User: The target is profilin from Bdelloidea: MSGWDQYITNLTSQGITHAGIFGADGSRWAASPNFPNIDNIRDELPKAFSSSPSGILVNGEKYIFIRSAENFAILRKSADGMVVVKLNQAYIVSIGVNQKPEMIIGATSKMGEYLKNCGF

The starting nanobody, numbered sequentially like the target, is: QVQLQESGGGLVQPGGSLRLSCAASGFTRALVAMGWFRQAPGKEREFVAASYPFLGTTNYADSVKGRFTISTDNAKNTVYLQMNSLNSGDTAVYYCAALQGPGGDITYEESYDYWGQGTQVTVSS

Here is the predicted structure of the unmutated complex.
Amino acid sequence: MSGWDQYITNLTSQGITHAGIFGADGSRWAASPNFPNIDNIRDELPKAFSSSPSGILVNGEKYIFIRSAENFAILRKSADGMVVVKLNQAYIVSIGVNQKPEMIIGATSKMGEYLKNCGF
Amino acid sequence: QVQLQESGGGLVQPGGSLRLSCAASGFTRALVAMGWFRQAPGKEREFVAASYPFLGTTNYADSVKGRFTISTDNAKNTVYLQMNSLNSGDTAVYYCAALQGPGGDITYEESYDYWGQGTQVTVSS
Repeated sequence: MSGWDQYITNLTSQGITHAGIFGADGSRWAASPNFPNIDNIRDELPKAFSSSPSGILVNGEKYIFIRSAENFAILRKSADGMVVVKLNQAYIVSIGVNQKPEMIIGATSKMGEYLKNCGF
Repeated sequence: QVQLQESGGGLVQPGGSLRLSCAASGFTRALVAMGWFRQAPGKEREFVAASYPFLGTTNYADSVKGRFTISTDNAKNTVYLQMNSLNSGDTAVYYCAALQGPGGDITYEESYDYWGQGTQVTVSS
């Protein structure tokens, strides 16, 4: 079991439905059970932070871009929320089934700030 | 560069207690994990205890569970190992280790980036 799995458990134990950490190269560092597939994750996650931000495809379904700041992005699909936190080497992705982004952004952003301070 | 300096080792009678300290200096980034390993004469170095500072979770080798406690003092940039109910099997050089790299299993010594010089603990019968 990798040390990254404990960070995923930290997020899901706070009620977040799906959580994952993915390297900027597209590698999977850790993810919760049944984390939905993001095809071509290396190209998809950066879309929310581009100069012309767009949605992210998750299991073939589009999460609509809502807003972003330098280090995080908020997306939605119907009643589901998605928060992506950008690190130097990776992304933290939290998806909340029937959870608005504001219910999941706090925990995800706190973890992102910590990991970024660790040099990730 | 990070430097780790252990202290608190010494000679103790069976059943006694010691508290080891590991002072960290030169840190430019937060640590992912910190741990303690030990090496008895003629044996390979083995895992003792570790923690993830942000998560607050801890891991212990089976041989020390219930007797040893790992803790931290954020203000002093120091990790501690409280060792109670010591027996002759605990005689070893104890090493502090720190992880800054990507996550890995912190019970394996290969996961750690920095190591201290070690402090001797001797439990004499």

Expert: Every structure and binding effect discussed here comes from prediction rather than measurement.

User: The first round makes F54I in CDR2 of the nanobody, which starts without a reliable pose to read contacts from. Is this predicted to strengthen or weaken binding?

Expert: It is predicted to weaken it, so the starting design remains the incumbent, the best so far. The variant also lacks a reliable pose, leaving the cause unclear.

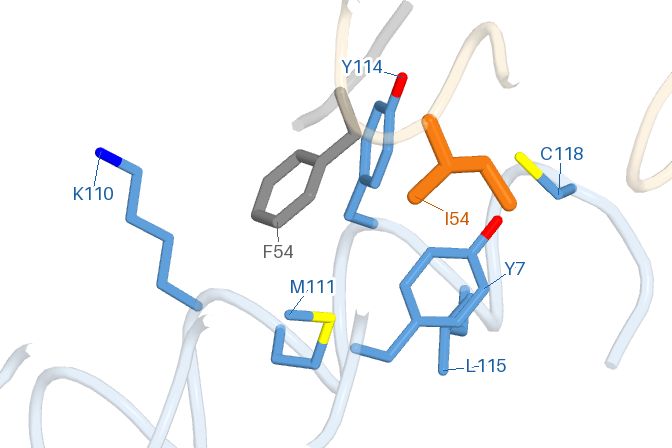
F54I is shown with the old side chain gray, the new one orange, and target residues, including K110, M111 and Y114, blue. Throughout, dashed lines are the polar contacts of just the one model drawn; some don't hold up in repeat predictions, and the text doesn't count them.

User: Still without known contacts, would you keep or drop Y52D with P53D in CDR2?

Expert: Drop it; predicted binding suffers. No dependable pose emerges to explain why.

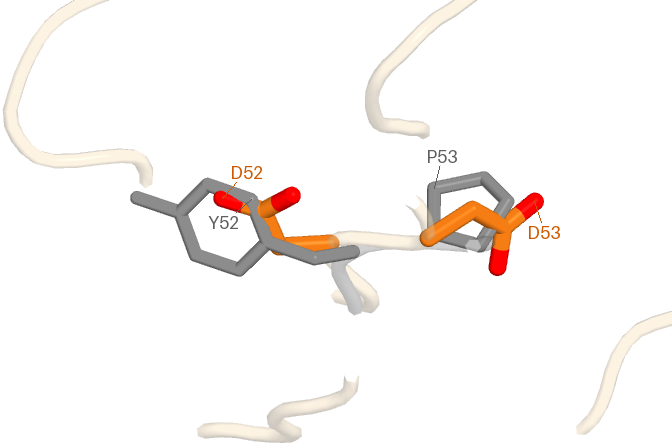
Y52D and P53D are shown with the old binder laid onto the new pose.

User: Do L31E in CDR1 and G104R in CDR3, also at positions without known contacts, leave affinity intact?

Expert: No, predicted affinity increases greatly, and this becomes the incumbent. A credible pose appears, with E31 grazing target Y114 and R104 grazing target G3. Such light contacts hardly explain the gain, and neither replacement can be credited alone.

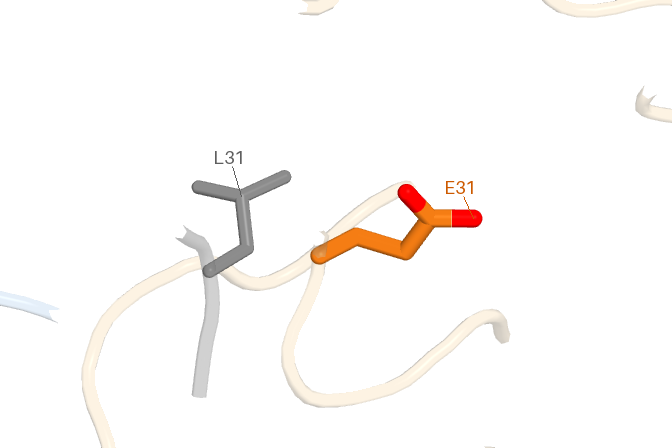
L31E is shown with no target residue close enough to draw.

User: Binder F54 rests against target K110, M111 and Y114, while G103 shares a backbone-to-backbone hydrogen bond with target G3. Does binding rise after F54G with G103Y?

Expert: No, predicted binding falls steeply, and the pose becomes uncertain. Removing the ring probably sacrifices nonpolar contact with the target helix, while tyrosine may crowd a close backbone approach.

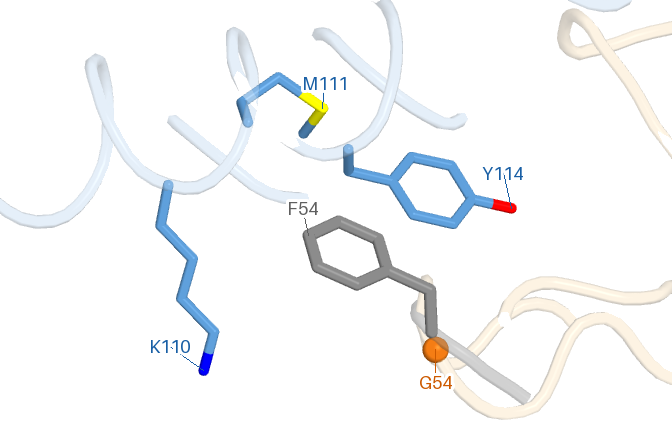
F54G is shown on the earlier pose beside target K110, M111 and Y114.

User: Consider G101R, at a CDR3 position with no consistent target contact. Does it raise, lower or preserve binding?

Expert: It raises predicted binding, so R101 joins E31 and R104 in the incumbent. The arginine has no stable partner here either, so contacts do not explain the improvement.

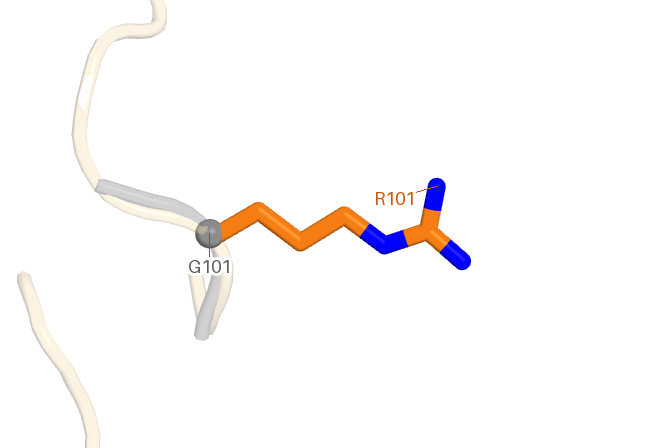
G101R is shown with no target residue within drawing distance.

User: Beside F54 and its helix patch, binder L55 lies against target Q6, Y7 and N10. Should F54L with L55I strengthen or weaken binding?

Expert: It is predicted to weaken it greatly, leaving no trustworthy pose. Both replacements stay hydrophobic, which suggests that shape matters at one or both positions.

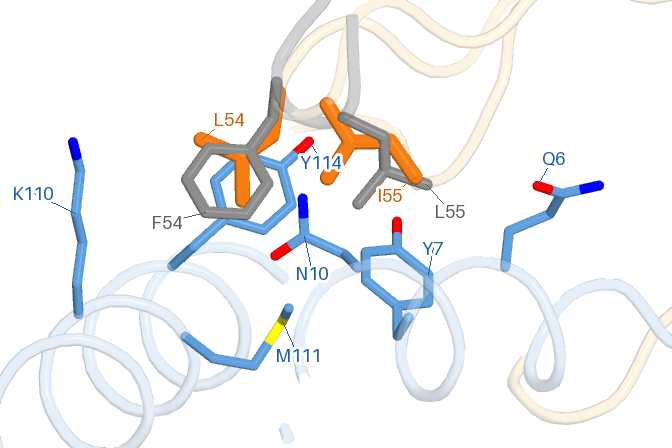
F54L and L55I are shown with target Q6, Y7, N10, K110, M111 and Y114.

User: V32 in CDR1 brushes target Y7, Y114 and C118. Would you keep or drop V32T paired with F54L, which again replaces the ring on the helix?

Expert: Drop it; modelled binding suffers badly and the pose is unresolved. Losing the ring is a recurring suspect, though threonine's hydroxyl may also be unwelcome.

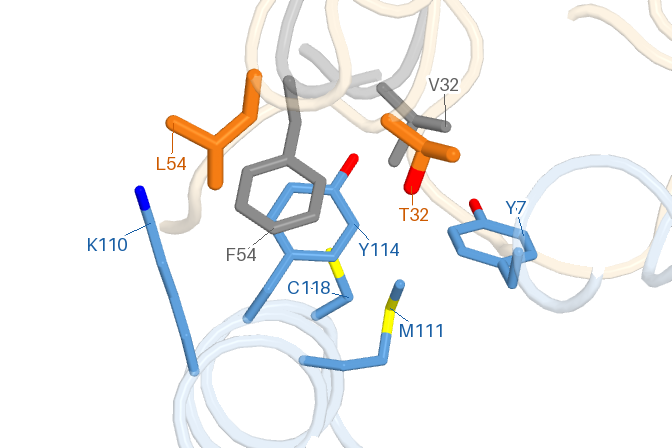
V32T and F54L are shown with target Y7, K110, M111, Y114 and C118.

User: Does V32Q with G103T, changing that lightly touching valine and the glycine bonded to target G3, leave affinity intact?

Expert: No, predicted affinity drops sharply, with no convincing pose even though F54 remains. Glutamine may be too long or polar, or branched threonine may distort CDR3.

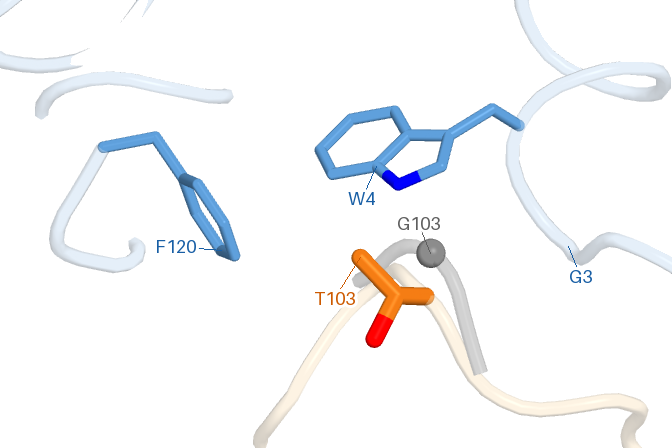
G103T is shown with target G3, W4 and F120.

User: Neither Q100 nor Y108 in CDR3 contacts the target consistently. Does binding rise after Q100L with Y108R?

Expert: Yes, predicted binding rises, and both enter the incumbent. L100 just reaches target C118, while R108 finds no lasting partner. Elsewhere, binder Y52 now packs against target Y7 and hydrogen-bonds to it and Y114. The benefit may therefore be indirect, and could come from either replacement.

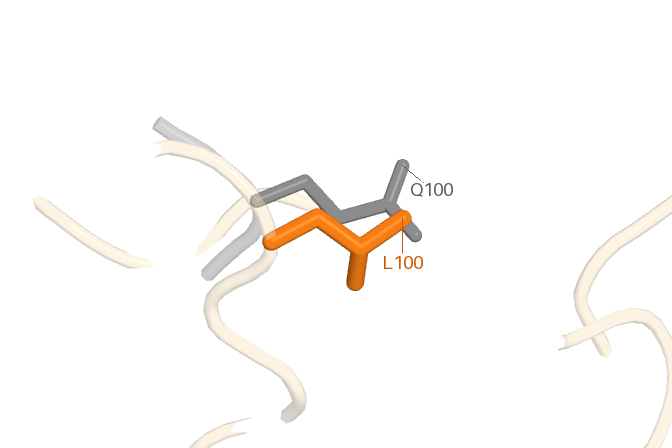
Q100L is shown with no target residue near enough to draw.

User: Consider E31L with I106V. Binder E31 grazes target Y114, and I106 in CDR3 has no regular contact. Does the pair raise, lower or preserve binding?

Expert: It lowers predicted binding greatly. The L31 backbone hydrogen-bonds to target Y114, and binder A30 gains packing and a backbone bond with target N117. However, binder Y52 trades its links to target Y7 and Y114 for a bond to Q6, possibly a poor exchange here.

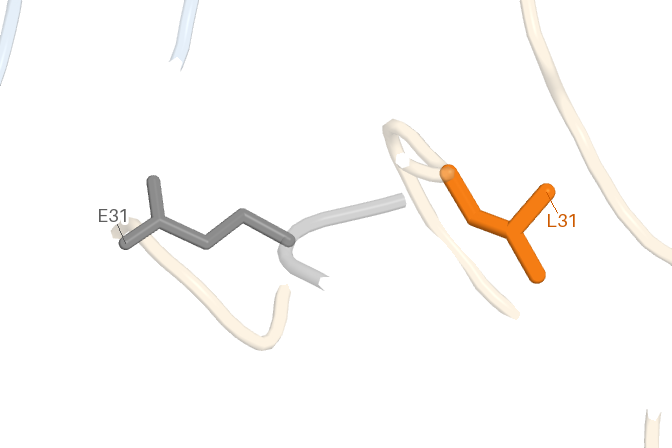
E31L is shown with the old binder superimposed on the new pose.

User: Is E31L alone, replacing that same glutamate by target Y114, predicted to strengthen or weaken binding?

Expert: It is predicted to weaken it greatly. Leucine still skims Y114, but binder Y52 again loses its links to target Y7 and Y114. In this incumbent, glutamate may help maintain that arrangement indirectly.

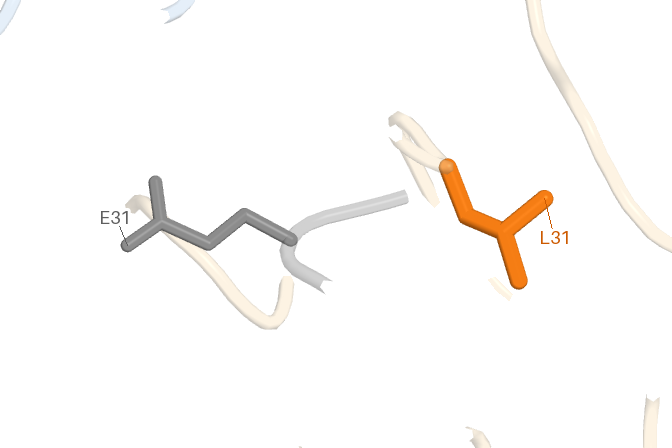
The single replacement E31L is shown with the old binder laid onto the new pose.

User: The backbone of binder G103 now hydrogen-bonds to target Y7. Would you keep or drop G103A?

Expert: Drop it; computed binding suffers. Alanine retains the bond and nestles against target G3 and W4, but binder R101 loses the packing it has by now acquired on target F120. Even a methyl group may nudge the loop aside.

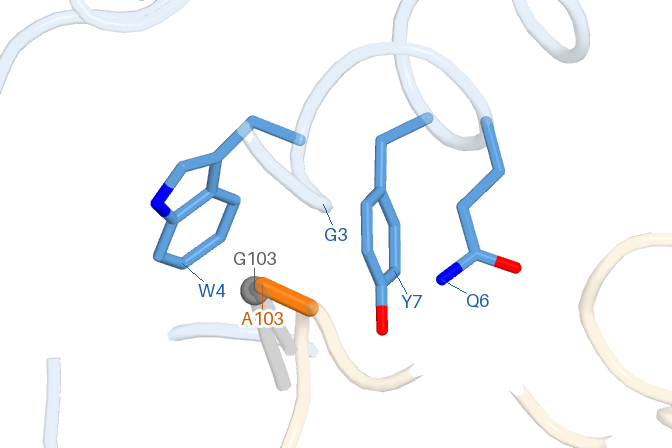
G103A is shown with target G3, W4, Q6 and Y7.

User: Binder F54 still covers target K110, M111 and Y114, and D105 in CDR3 brushes target G3. Does F54I with D105P leave affinity intact?

Expert: No, predicted affinity drops heavily. P105 settles against G3, but I54 retains only Y114. Isoleucine apparently cannot span the ring's patch, and proline may also constrain CDR3 unfavorably.

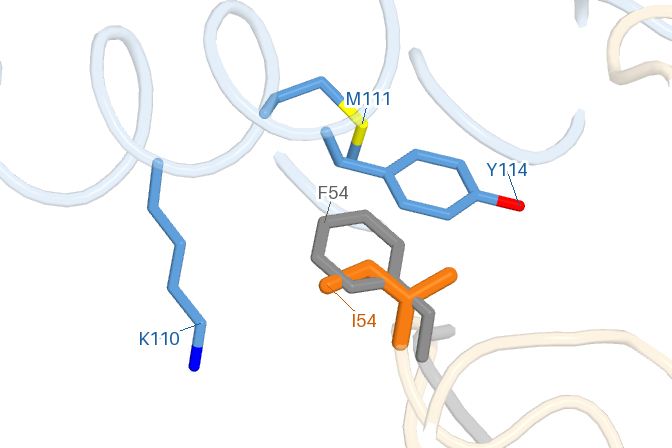
F54I is shown with target K110, M111 and Y114.

User: Binder L100 lightly touches target C118, and G103 holds its backbone bond to target Y7. Does binding rise after L100M with G103L?

Expert: No, predicted binding falls a long way, and no clear pose remains. Crowding at 103 would fit the tyrosine and threonine results, though none of these bulky replacements appears alone.

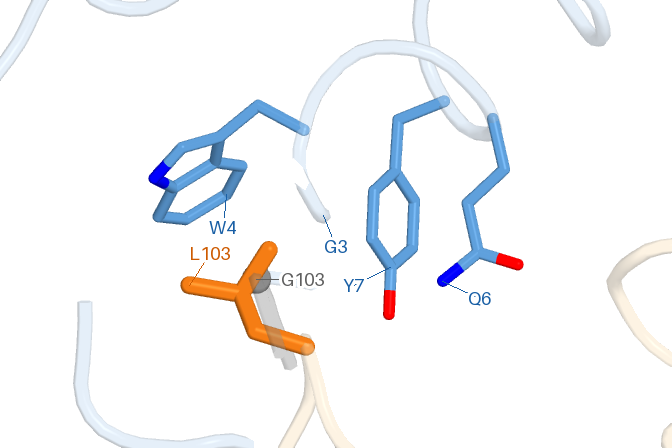
G103L is shown with target G3, W4, Q6 and Y7.

User: Consider E31L with G103A, replacing the glutamate near target Y114 and the glycine bonded to target Y7. Does this raise, lower or preserve binding?

Expert: It raises predicted binding and becomes the incumbent, although each replacement alone is unfavorable. The pose shifts: the L31 backbone bonds to target Y114, and A103 grazes target G3 and Q6. Binder R29 meets target C118, and binder A30 gains packing and a backbone bond with target N117, while Y52 gives up target Y7 and Y114.

Similar contact changes accompany E31L with I106V, so they cannot be the whole explanation. Alanine may suit the shifted pose better than glycine does.

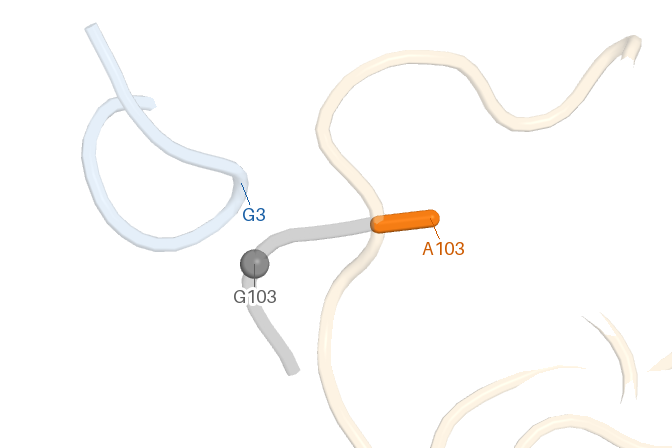
G103A is shown near target G3, with the old binder laid onto the new pose.

User: Which design is best overall?

Expert: The best carries Q100L, G101R, G103A, G104R and Y108R, with L31 restored. It has a confidently modelled interface and far better predicted binding than the start: QVQLQESGGGLVQPGGSLRLSCAASGFTRALVAMGWFRQAPGKEREFVAASYPFLGTTNYADSVKGRFTISTDNAKNTVYLQMNSLNSGDTAVYYCAALLRPARDITREESYDYWGQGTQVTVSS

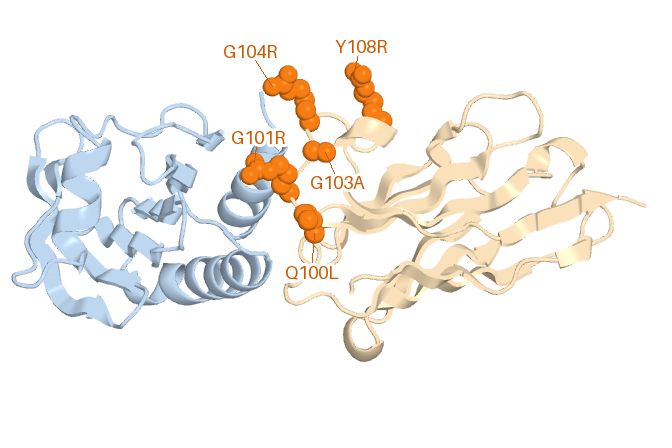
The final complex shows the target pale blue and the binder pale orange, with side chains that differ from the start as orange spheres.

User: What does this target want from a binder?

Expert: The predictions favor an aromatic F54 across target K110, M111 and Y114, with hydrophobic L55 against target Q6, Y7 and N10, and Y52 hydrogen-bonding to Q6. CDR1 supplies backbone bonds from A30 and L31 to target N117 and Y114, while R29 and V32 lean on target C118. In CDR3, P102 fits against target G3, W4, Y7 and F120, long R101 reaches F120, and R104 bonds to the backbone of target M1.

They disfavor smaller nonaromatic residues at 54, paired aspartates at 52 and 53, and probably anything larger than alanine at 103 or polar at 32. Positions 31 and 103 are best chosen together: glutamate with glycine or, better still, leucine with alanine.